Student: The target is the bacterial protein Darcynin 2: MNIIQIVLLEFYPSWLALPRERRRAYAQGLEEIIAKHPDVKVRFCDSEAFPGSNFTDFLICETENLKSYHFMWEEIRDSTPYTQGYFKIKDVIMGAENAFQSYEKENLNL

The starting binder is this nanobody: EVQLVESGGGLVQAGGSLRLFCAASGFTDRTAPTSWLRQAPGKRREWVALITSSDNTYYADSVKDRFTISRDNAKNTVSLQMNSLKPEDTAIYFCARMVKTGPWWFNIYDYYWGQGTQVTVSS

Structure prediction before any mutation:
Amino acid sequence: MNIIQIVLLEFYPSWLALPRERRRAYAQGLEEIIAKHPDVKVRFCDSEAFPGSNFTDFLICETENLKSYHFMWEEIRDSTPYTQGYFKIKDVIMGAENAFQSYEKENLNL
Amino acid sequence: EVQLVESGGGLVQAGGSLRLFCAASGFTDRTAPTSWLRQAPGKRREWVALITSSDNTYYADSVKDRFTISRDNAKNTVSLQMNSLKPEDTAIYFCARMVKTGPWWFNIYDYYWGQGTQVTVSS
């Protein structure tokens, strides 16, 4: 069963104040952490250009292996850009994709 | 267009060695991050090793110092040297190669997967 996680992020002005070269280096390091967890598909979305958001960015993560998702975020939370406070997680929404359809097929034989 | 094919699996005695290969075709980026994972019967797939685009290597604690991941850019292959094999290493081994897609303002990190190769370690 595929679990979807929508992770709302806030990148602070201190992040934008970094030179672009530094921001790219930090982004590279985060990409390497993601690469250790290929059971987790990650989509990064920038929200700053859209009005009304109480967050700057969000991720859409998908996995059938929540342990991989959890370990990926443990490593991200240990990374320099997180520990230096350049961004934080504002909220997380989780759901099971097609869970109702799976229940009908598997338990009700529909 | 794009394919990953694992090879080099087989039956080996405990304490023995095997070398797995992950051959890629249809990829223009020969340095994309590539992982090995394994799945034992009745267990969830677990990560084993990663080689990054800058040739940094990372290993799961269970295989550290016994397994070595390496890249051969000329053959567009990534390999996993497995030494001091244990019965607990018995699994189907998969390679996964990162694909970064989407427009420049948002990234999708997805993966191509091989079909897997069986490794069986007898006691």
């Amino acid at each position: 069963m595929n679990i979807i996680q929508i992770v709302l992020l806030e990148f602070y002005p201190s992040w934008l104040a970094l030179p672009r070269e530094r921001r790219r280096a930090y982004a590279q390091g985060l990409e390497e952490i993601i690469a250790k967890h290929p059971d987790v598909k990650v989509r990064f979305c920038d929200s700053e250009a859209f009005p009304g958001s109480n967050f700057t960015d969000f991720l859409i993560c998908e996995t059938e292996n929540l342990k991989s998702y959890h370990f990926m975020w443990e490593e991200i939370r240990d990374s320099t850009p997180y520990t230096q406070g350049y961004f934080k997680i504002k909220d997380v929404i989780m759901g099971a994709e097609n869970a109702f359809q799976s229940y009908e097929k598997e338990n009700l034989n529909l | 267009e794009v394919q990953l094919v694992e090879s080099g699996g087989g039956l080996v005695q405990a304490g023995g060695s095997l070398r797995l290969f992950c051959a890629a075709s249809g990829f223009t980026d020969r340095t994309a991050p590539t992982s090995w994972l394994r799945q034992a019967p009745g267990k969830r797939r677990e990560w084993v090793a990663l080689i990054t685009s800058s040739d940094n290597t990372y290993y799961a604690d269970s295989v550290k110092d016994r397994f070595t991941i390496s890249r051969d850019n000329a053959k567009n292959t990534v390999s996993l040297q497995m030494n001091s094999l244990k019965p607990e290493d018995t699994a189907i081994y998969f390679c996964a190669r990162m694909v970064k897609t989407g427009p420049w303002w948002f990234n999708i990190y997805d993966y191509y997967w091989g079909q897997g190769t069986q490794v069986t370690v007898s006691s």

Where do they meet?

Tutor: The site centres on a target helix carrying Glu31 to Lys36, a loop around Pro38, and a strand from Lys41 to Phe44. The binder's CDR2 faces the helix, its framework covers the loop, and CDR3 touches both while pairing with the strand. Numbering is sequential along each chain and follows no antibody scheme. All the structures and outcomes here are computed predictions, with nothing measured.

Student: How does the binder fare with P33L, S54Y and Y58F together?

Tutor: It ranks worse than the start. Originally, Pro33 in CDR1 grazes target Ala35, while in CDR2 Ser54 has no steady partner and Tyr58 rests against target Lys36. The mutant cannot be placed reliably, so the contacts cannot show which substitution is responsible.

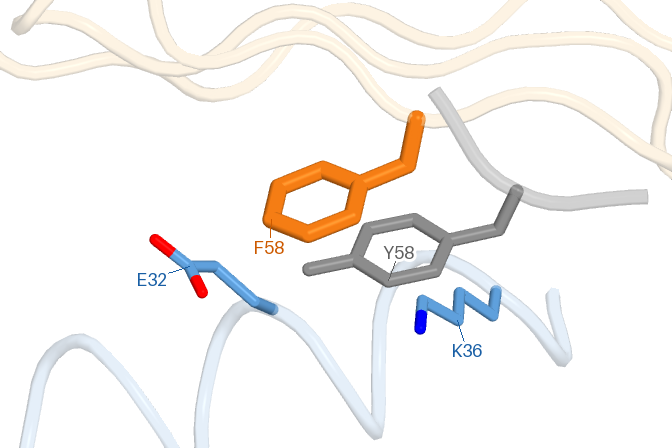
Y58F is shown near target Glu32 and Lys36, with the old side chain gray, the new one orange and target residues blue. The close-ups each come from a single predicted structure, whose polar contacts are dashed; the text counts only contacts that most of the models share.

Student: What about W105D in CDR3?

Tutor: The ranking hardly moves, so the start stays. Binder Trp105 only brushes target Asp46, and aspartate finds no lasting contact. The ring seems to contribute little in this design.

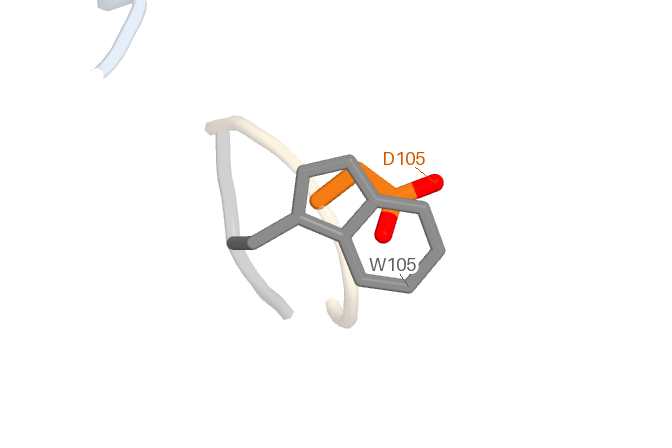
W105D is shown, with no target residue close enough to draw.

Student: And Y58E, A96W and Y109T?

Tutor: The modelled interaction gets weaker, and they are dropped. In the start, binder Tyr58 meets target Lys36 and Ala96 meets target Pro38. Binder Tyr109 lies against target Glu31, Ile34 and Val42, hydrogen-bonding to Glu31. Losing two rings or crowding the proline could hurt, but the mutant's placement is too uncertain to say.

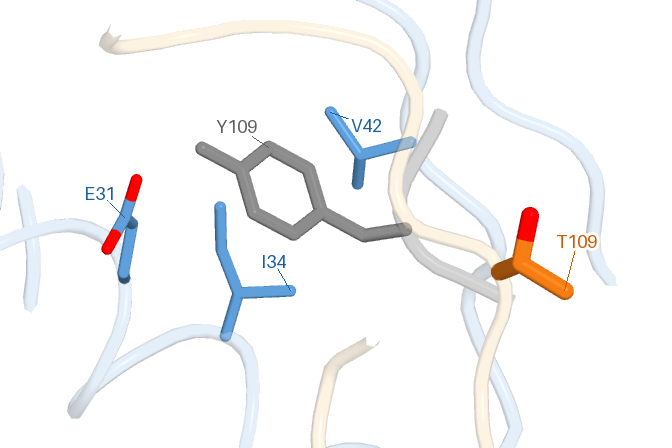
Y109T is shown with target Glu31, Ile34 and Val42.

Student: What does I108T do in CDR3?

Tutor: It ranks better and becomes the best design so far. Both side chains lie against target Arg43, but threonine is smaller, polar and comfortable in strands, which may suit that charged neighbour. Elsewhere, binder Lys100 and Trp104 gain packing against target Glu31 and Arg24 respectively, while Phe106 leaves target Cys45.

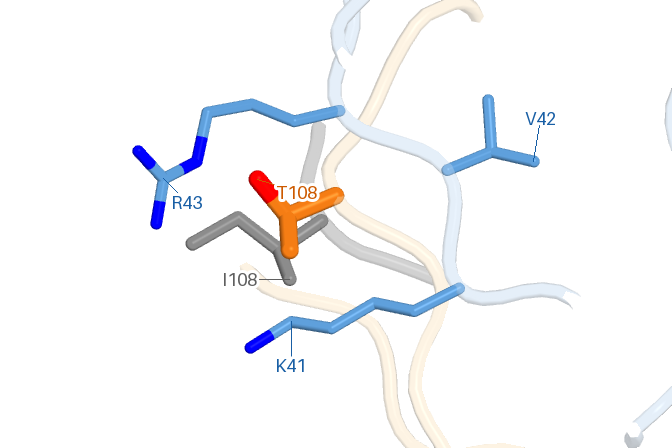
I108T is shown with target Lys41, Val42 and Arg43.

Student: With Thr108 in place, what about D110E?

Tutor: It is predicted to diminish binding, so Asp110 stays. Either acid packs against target Lys41 and forms a salt bridge, so the contacts don't explain the difference. Perhaps the longer side chain fits less comfortably.

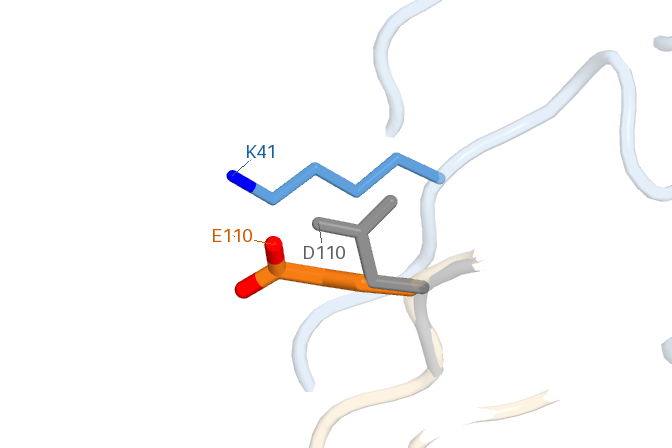
D110E is shown with target Lys41.

Student: And K100E, also in CDR3?

Tutor: This mutant ranks worse, and Lys100 is kept. The lysine lies against target Glu31 and forms a salt bridge, whereas glutamate holds no steady contact. Reversing the charge probably turns attraction into repulsion.

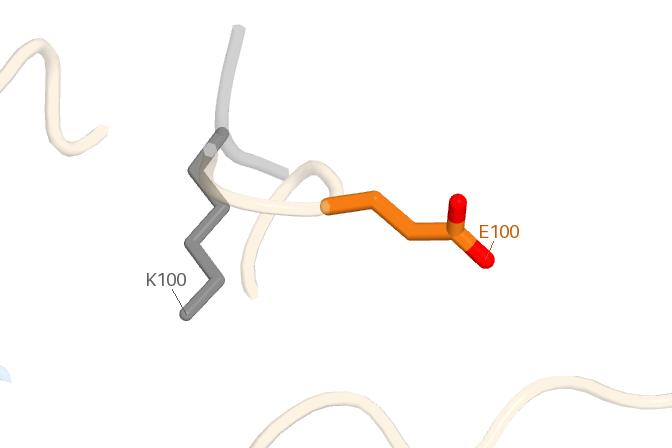
K100E is shown with the old binder laid onto the new pose and no target residue close enough to draw.

Student: How do T52G, N107G and Y111F fare?

Tutor: The modelled interaction gets stronger, and all three carry forward. Binder Tyr111 touches target Pro38 and hydrogen-bonds to the backbone of target Ile34. Phenylalanine gives up that bond but nestles against Ile34, Ala35 and Pro38, a nonpolar patch that plausibly suits it. Binder Gly107 keeps the backbone bond to target Phe44, which needs no side chain.

In CDR2, Gly52 only skims target Glu32, where threonine packs, while Leu50 gains contact with target Glu32 and Lys36, and Ser53 bonds to target Gln28. No single substitution can take the credit.

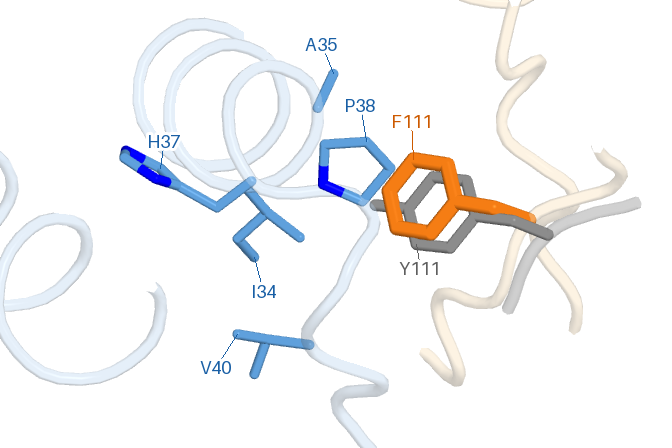
Y111F is shown with target Ile34, Ala35, His37, Pro38 and Val40.

Student: What happens with L50P in CDR2?

Tutor: It ranks far worse than the best design so far, so leucine stays. Binder Leu50 spans Glu32, Ala35 and Lys36 on the target helix, while proline reaches only Lys36. Proline also lacks a backbone NH and may distort the binder's own strand.

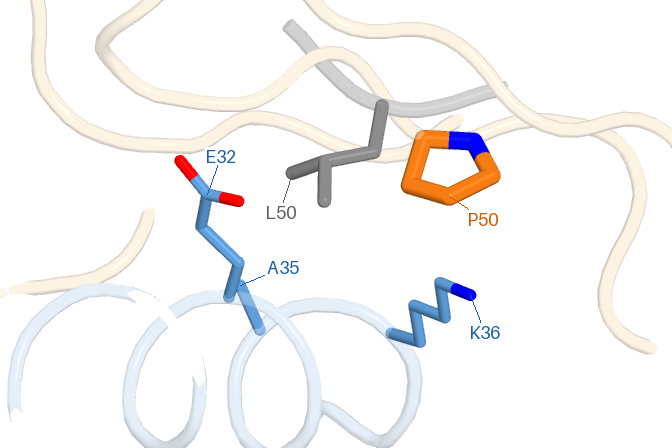
L50P is shown with target Glu32, Ala35 and Lys36.

Student: And L50Y with N56Y and W105K?

Tutor: They are predicted to diminish binding sharply, and none is kept. Binder Tyr50 retains target Ala35 and Lys36 but loses Glu32, and Tyr56 loses asparagine's hydrogen bond to that same glutamate. Binder Trp105 by now rests on target Trp15 and Ala27, whereas lysine finds no stable partner. Binder Ser35, Trp47 and Ser54 also lose helix contacts, so the blame may be shared.

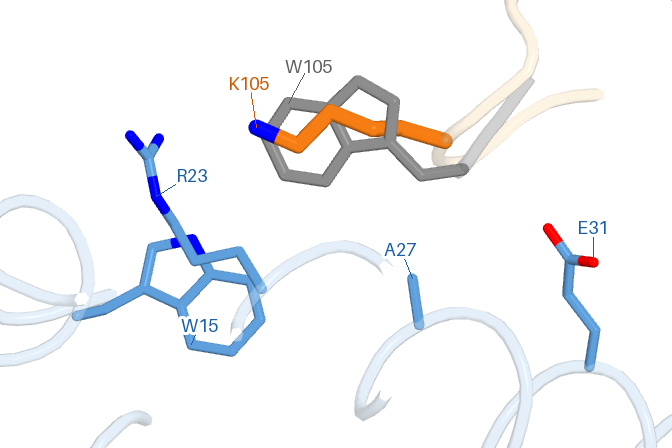
W105K is shown with target Trp15, Arg23, Ala27 and Glu31.

Student: What about F111W in CDR3?

Tutor: The modelled interaction gets much weaker, so Phe111 remains. Tryptophan still touches target Ala35 and Pro38 but loses Ile34. Its double ring is probably too bulky to settle where the target's helix meets its loop.

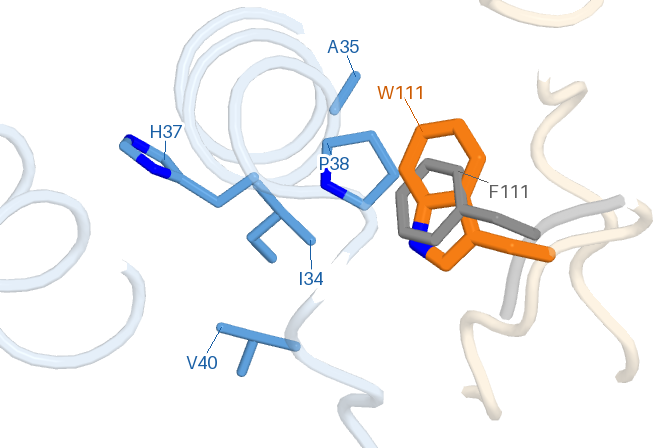
F111W is shown with target Ile34, Ala35, His37, Pro38 and Val40.

Student: How does S54M in CDR2 compare?

Tutor: It ranks about the same and is not adopted. Serine's hydrogen bond to target Gln28 gives way to a glancing touch from methionine, suggesting that this bond matters little.

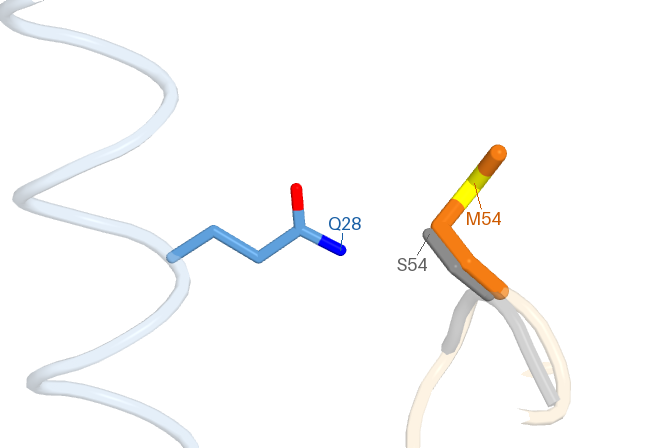
S54M is shown with target Gln28.

Student: And S54R?

Tutor: Predicted binding is essentially unchanged, so Ser54 stays. Arginine lies along target Gln28 and forms a salt bridge with target Glu32, but the hydrogen bonds from binder Ser53 and Ser54 to Gln28 disappear. The changes may cancel, or this position may simply be tolerant.

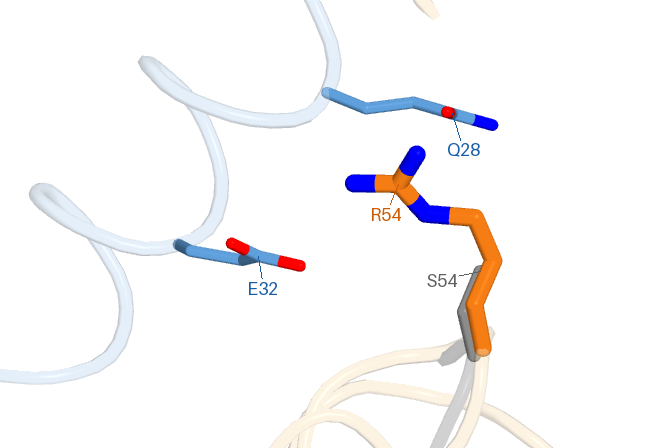
S54R is shown with target Gln28 and Glu32.

Student: What does Y109L do in CDR3?

Tutor: It ranks roughly level, and Tyr109 is retained. Leucine loses the hydrogen bond to target Glu31 and the packing against Glu31 and Val42, yet keeps the contact with target Ile34 and the backbone bond to Val42. Those may be what matters most here, though binder Met98 also gains contact with Glu31 and could compensate.

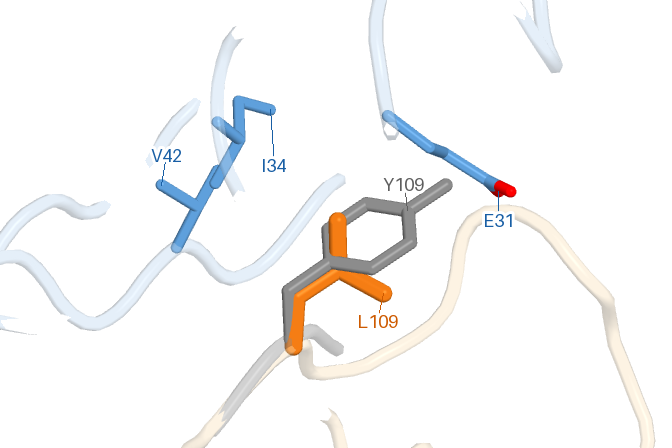
Y109L is shown with target Glu31, Ile34 and Val42.

Student: And W104K, in the same loop?

Tutor: It is predicted to boost binding and joins the best design so far. Binder Trp104 lies against target Arg24, whereas lysine just grazes target Glu31. Neighbouring Trp105 takes over the Arg24 contact and leaves target Trp15. The gain may come from that rearrangement or from positive charge near Glu31, although Lys104 shows no salt bridge.

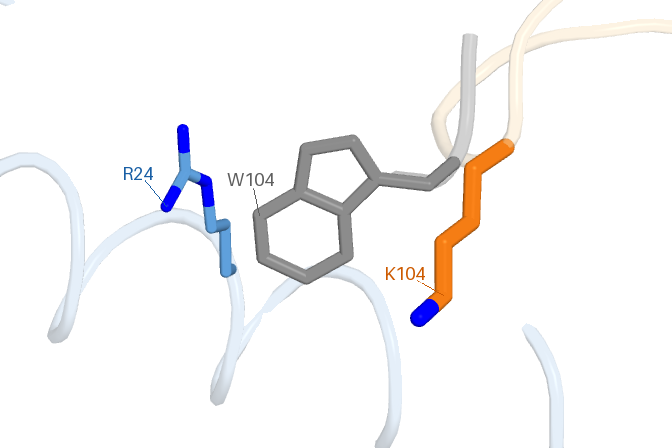
W104K is shown with target Arg24.

Student: What about Y58R in CDR2?

Tutor: The modelled interaction holds about steady, and Tyr58 stays. Tyrosine hydrogen-bonds to target Glu32 and leans on both Glu32 and Lys36. Arginine replaces all that with a salt bridge to Glu32, apparently an even trade.

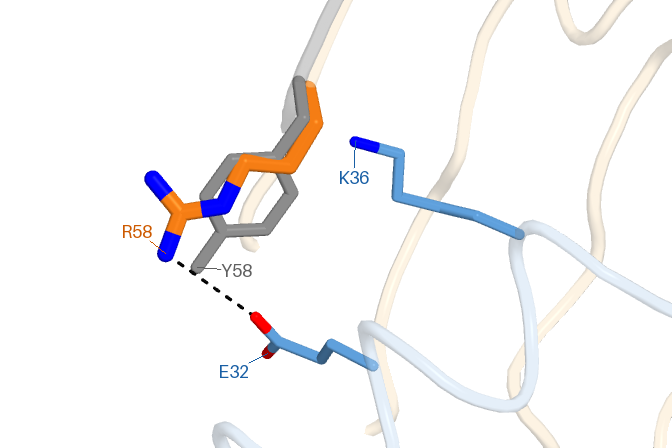
Y58R is shown with target Glu32 and Lys36.

Student: And G107Y, T108M and D110Q in CDR3?

Tutor: This mutant ranks far worse and is set aside. Binder Tyr107 keeps the backbone bond to target Phe44 and adds packing there, and Met108 still meets target Arg43. Gln110, however, loses both the salt bridge and the packing with target Lys41. Binder Trp105 also leaves target Arg24 and Ala27 for a backbone bond with target Asp46. The lost charge pair is a plausible cause, but this mutant does not isolate it.

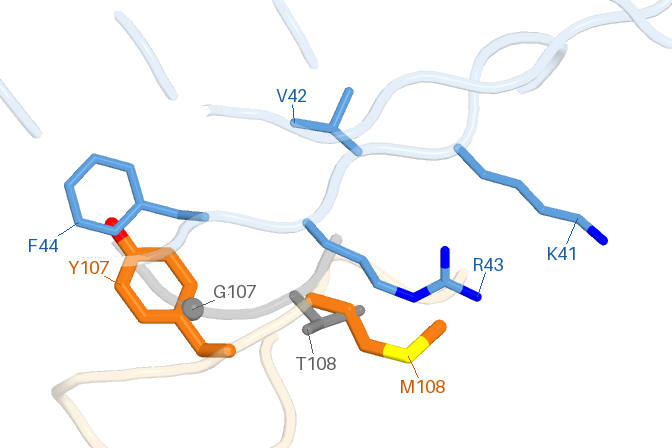
G107Y and T108M are shown with target Lys41, Val42, Arg43 and Phe44.

Student: Which design is best overall?

Tutor: The one carrying T52G, W104K, N107G, I108T and Y111F, which ranks far better than the start and has a confidently predicted interface: EVQLVESGGGLVQAGGSLRLFCAASGFTDRTAPTSWLRQAPGKRREWVALIGSSDNTYYADSVKDRFTISRDNAKNTVSLQMNSLKPEDTAIYFCARMVKTGPKWFGTYDFYWGQGTQVTVSS

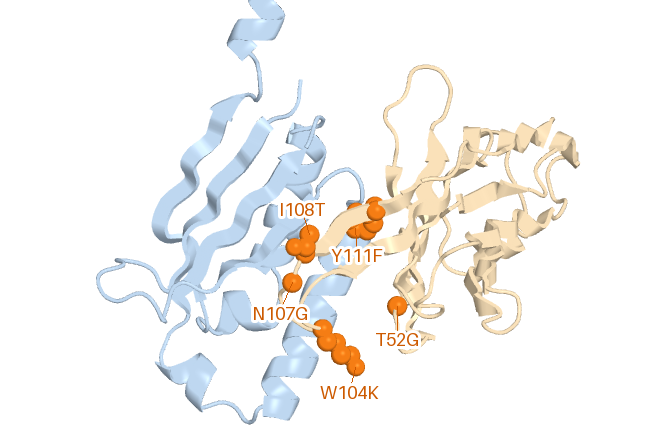
The whole final complex is shown with the target pale blue, the binder pale orange and side chains that differ from the start as orange spheres.

Student: So what does this target want from a binder?

Tutor: Along the target strand, the predictions favor a CDR3 that pairs its backbone with Val42 and Phe44. They prefer threonine to isoleucine at binder position 108, beside target Arg43, and aspartate to glutamate at 110, facing target Lys41. Along the helix, they favor binder Leu50 for packing, a positive Lys100 opposite target Glu31, and lysine over tryptophan at 104. The target's Ile34, Ala35 and Pro38 patch appears to suit a single ring such as binder Phe111.

There is more freedom at binder position 54, while 58 accepts arginine and 109 accepts leucine. Extra salt bridges to target Glu32 bring no clear gain. The predictions argue against proline at binder position 50, an acid at 100 and tryptophan at 111, and against combinations that strip contacts from the target helix or give up the pairing with its Lys41.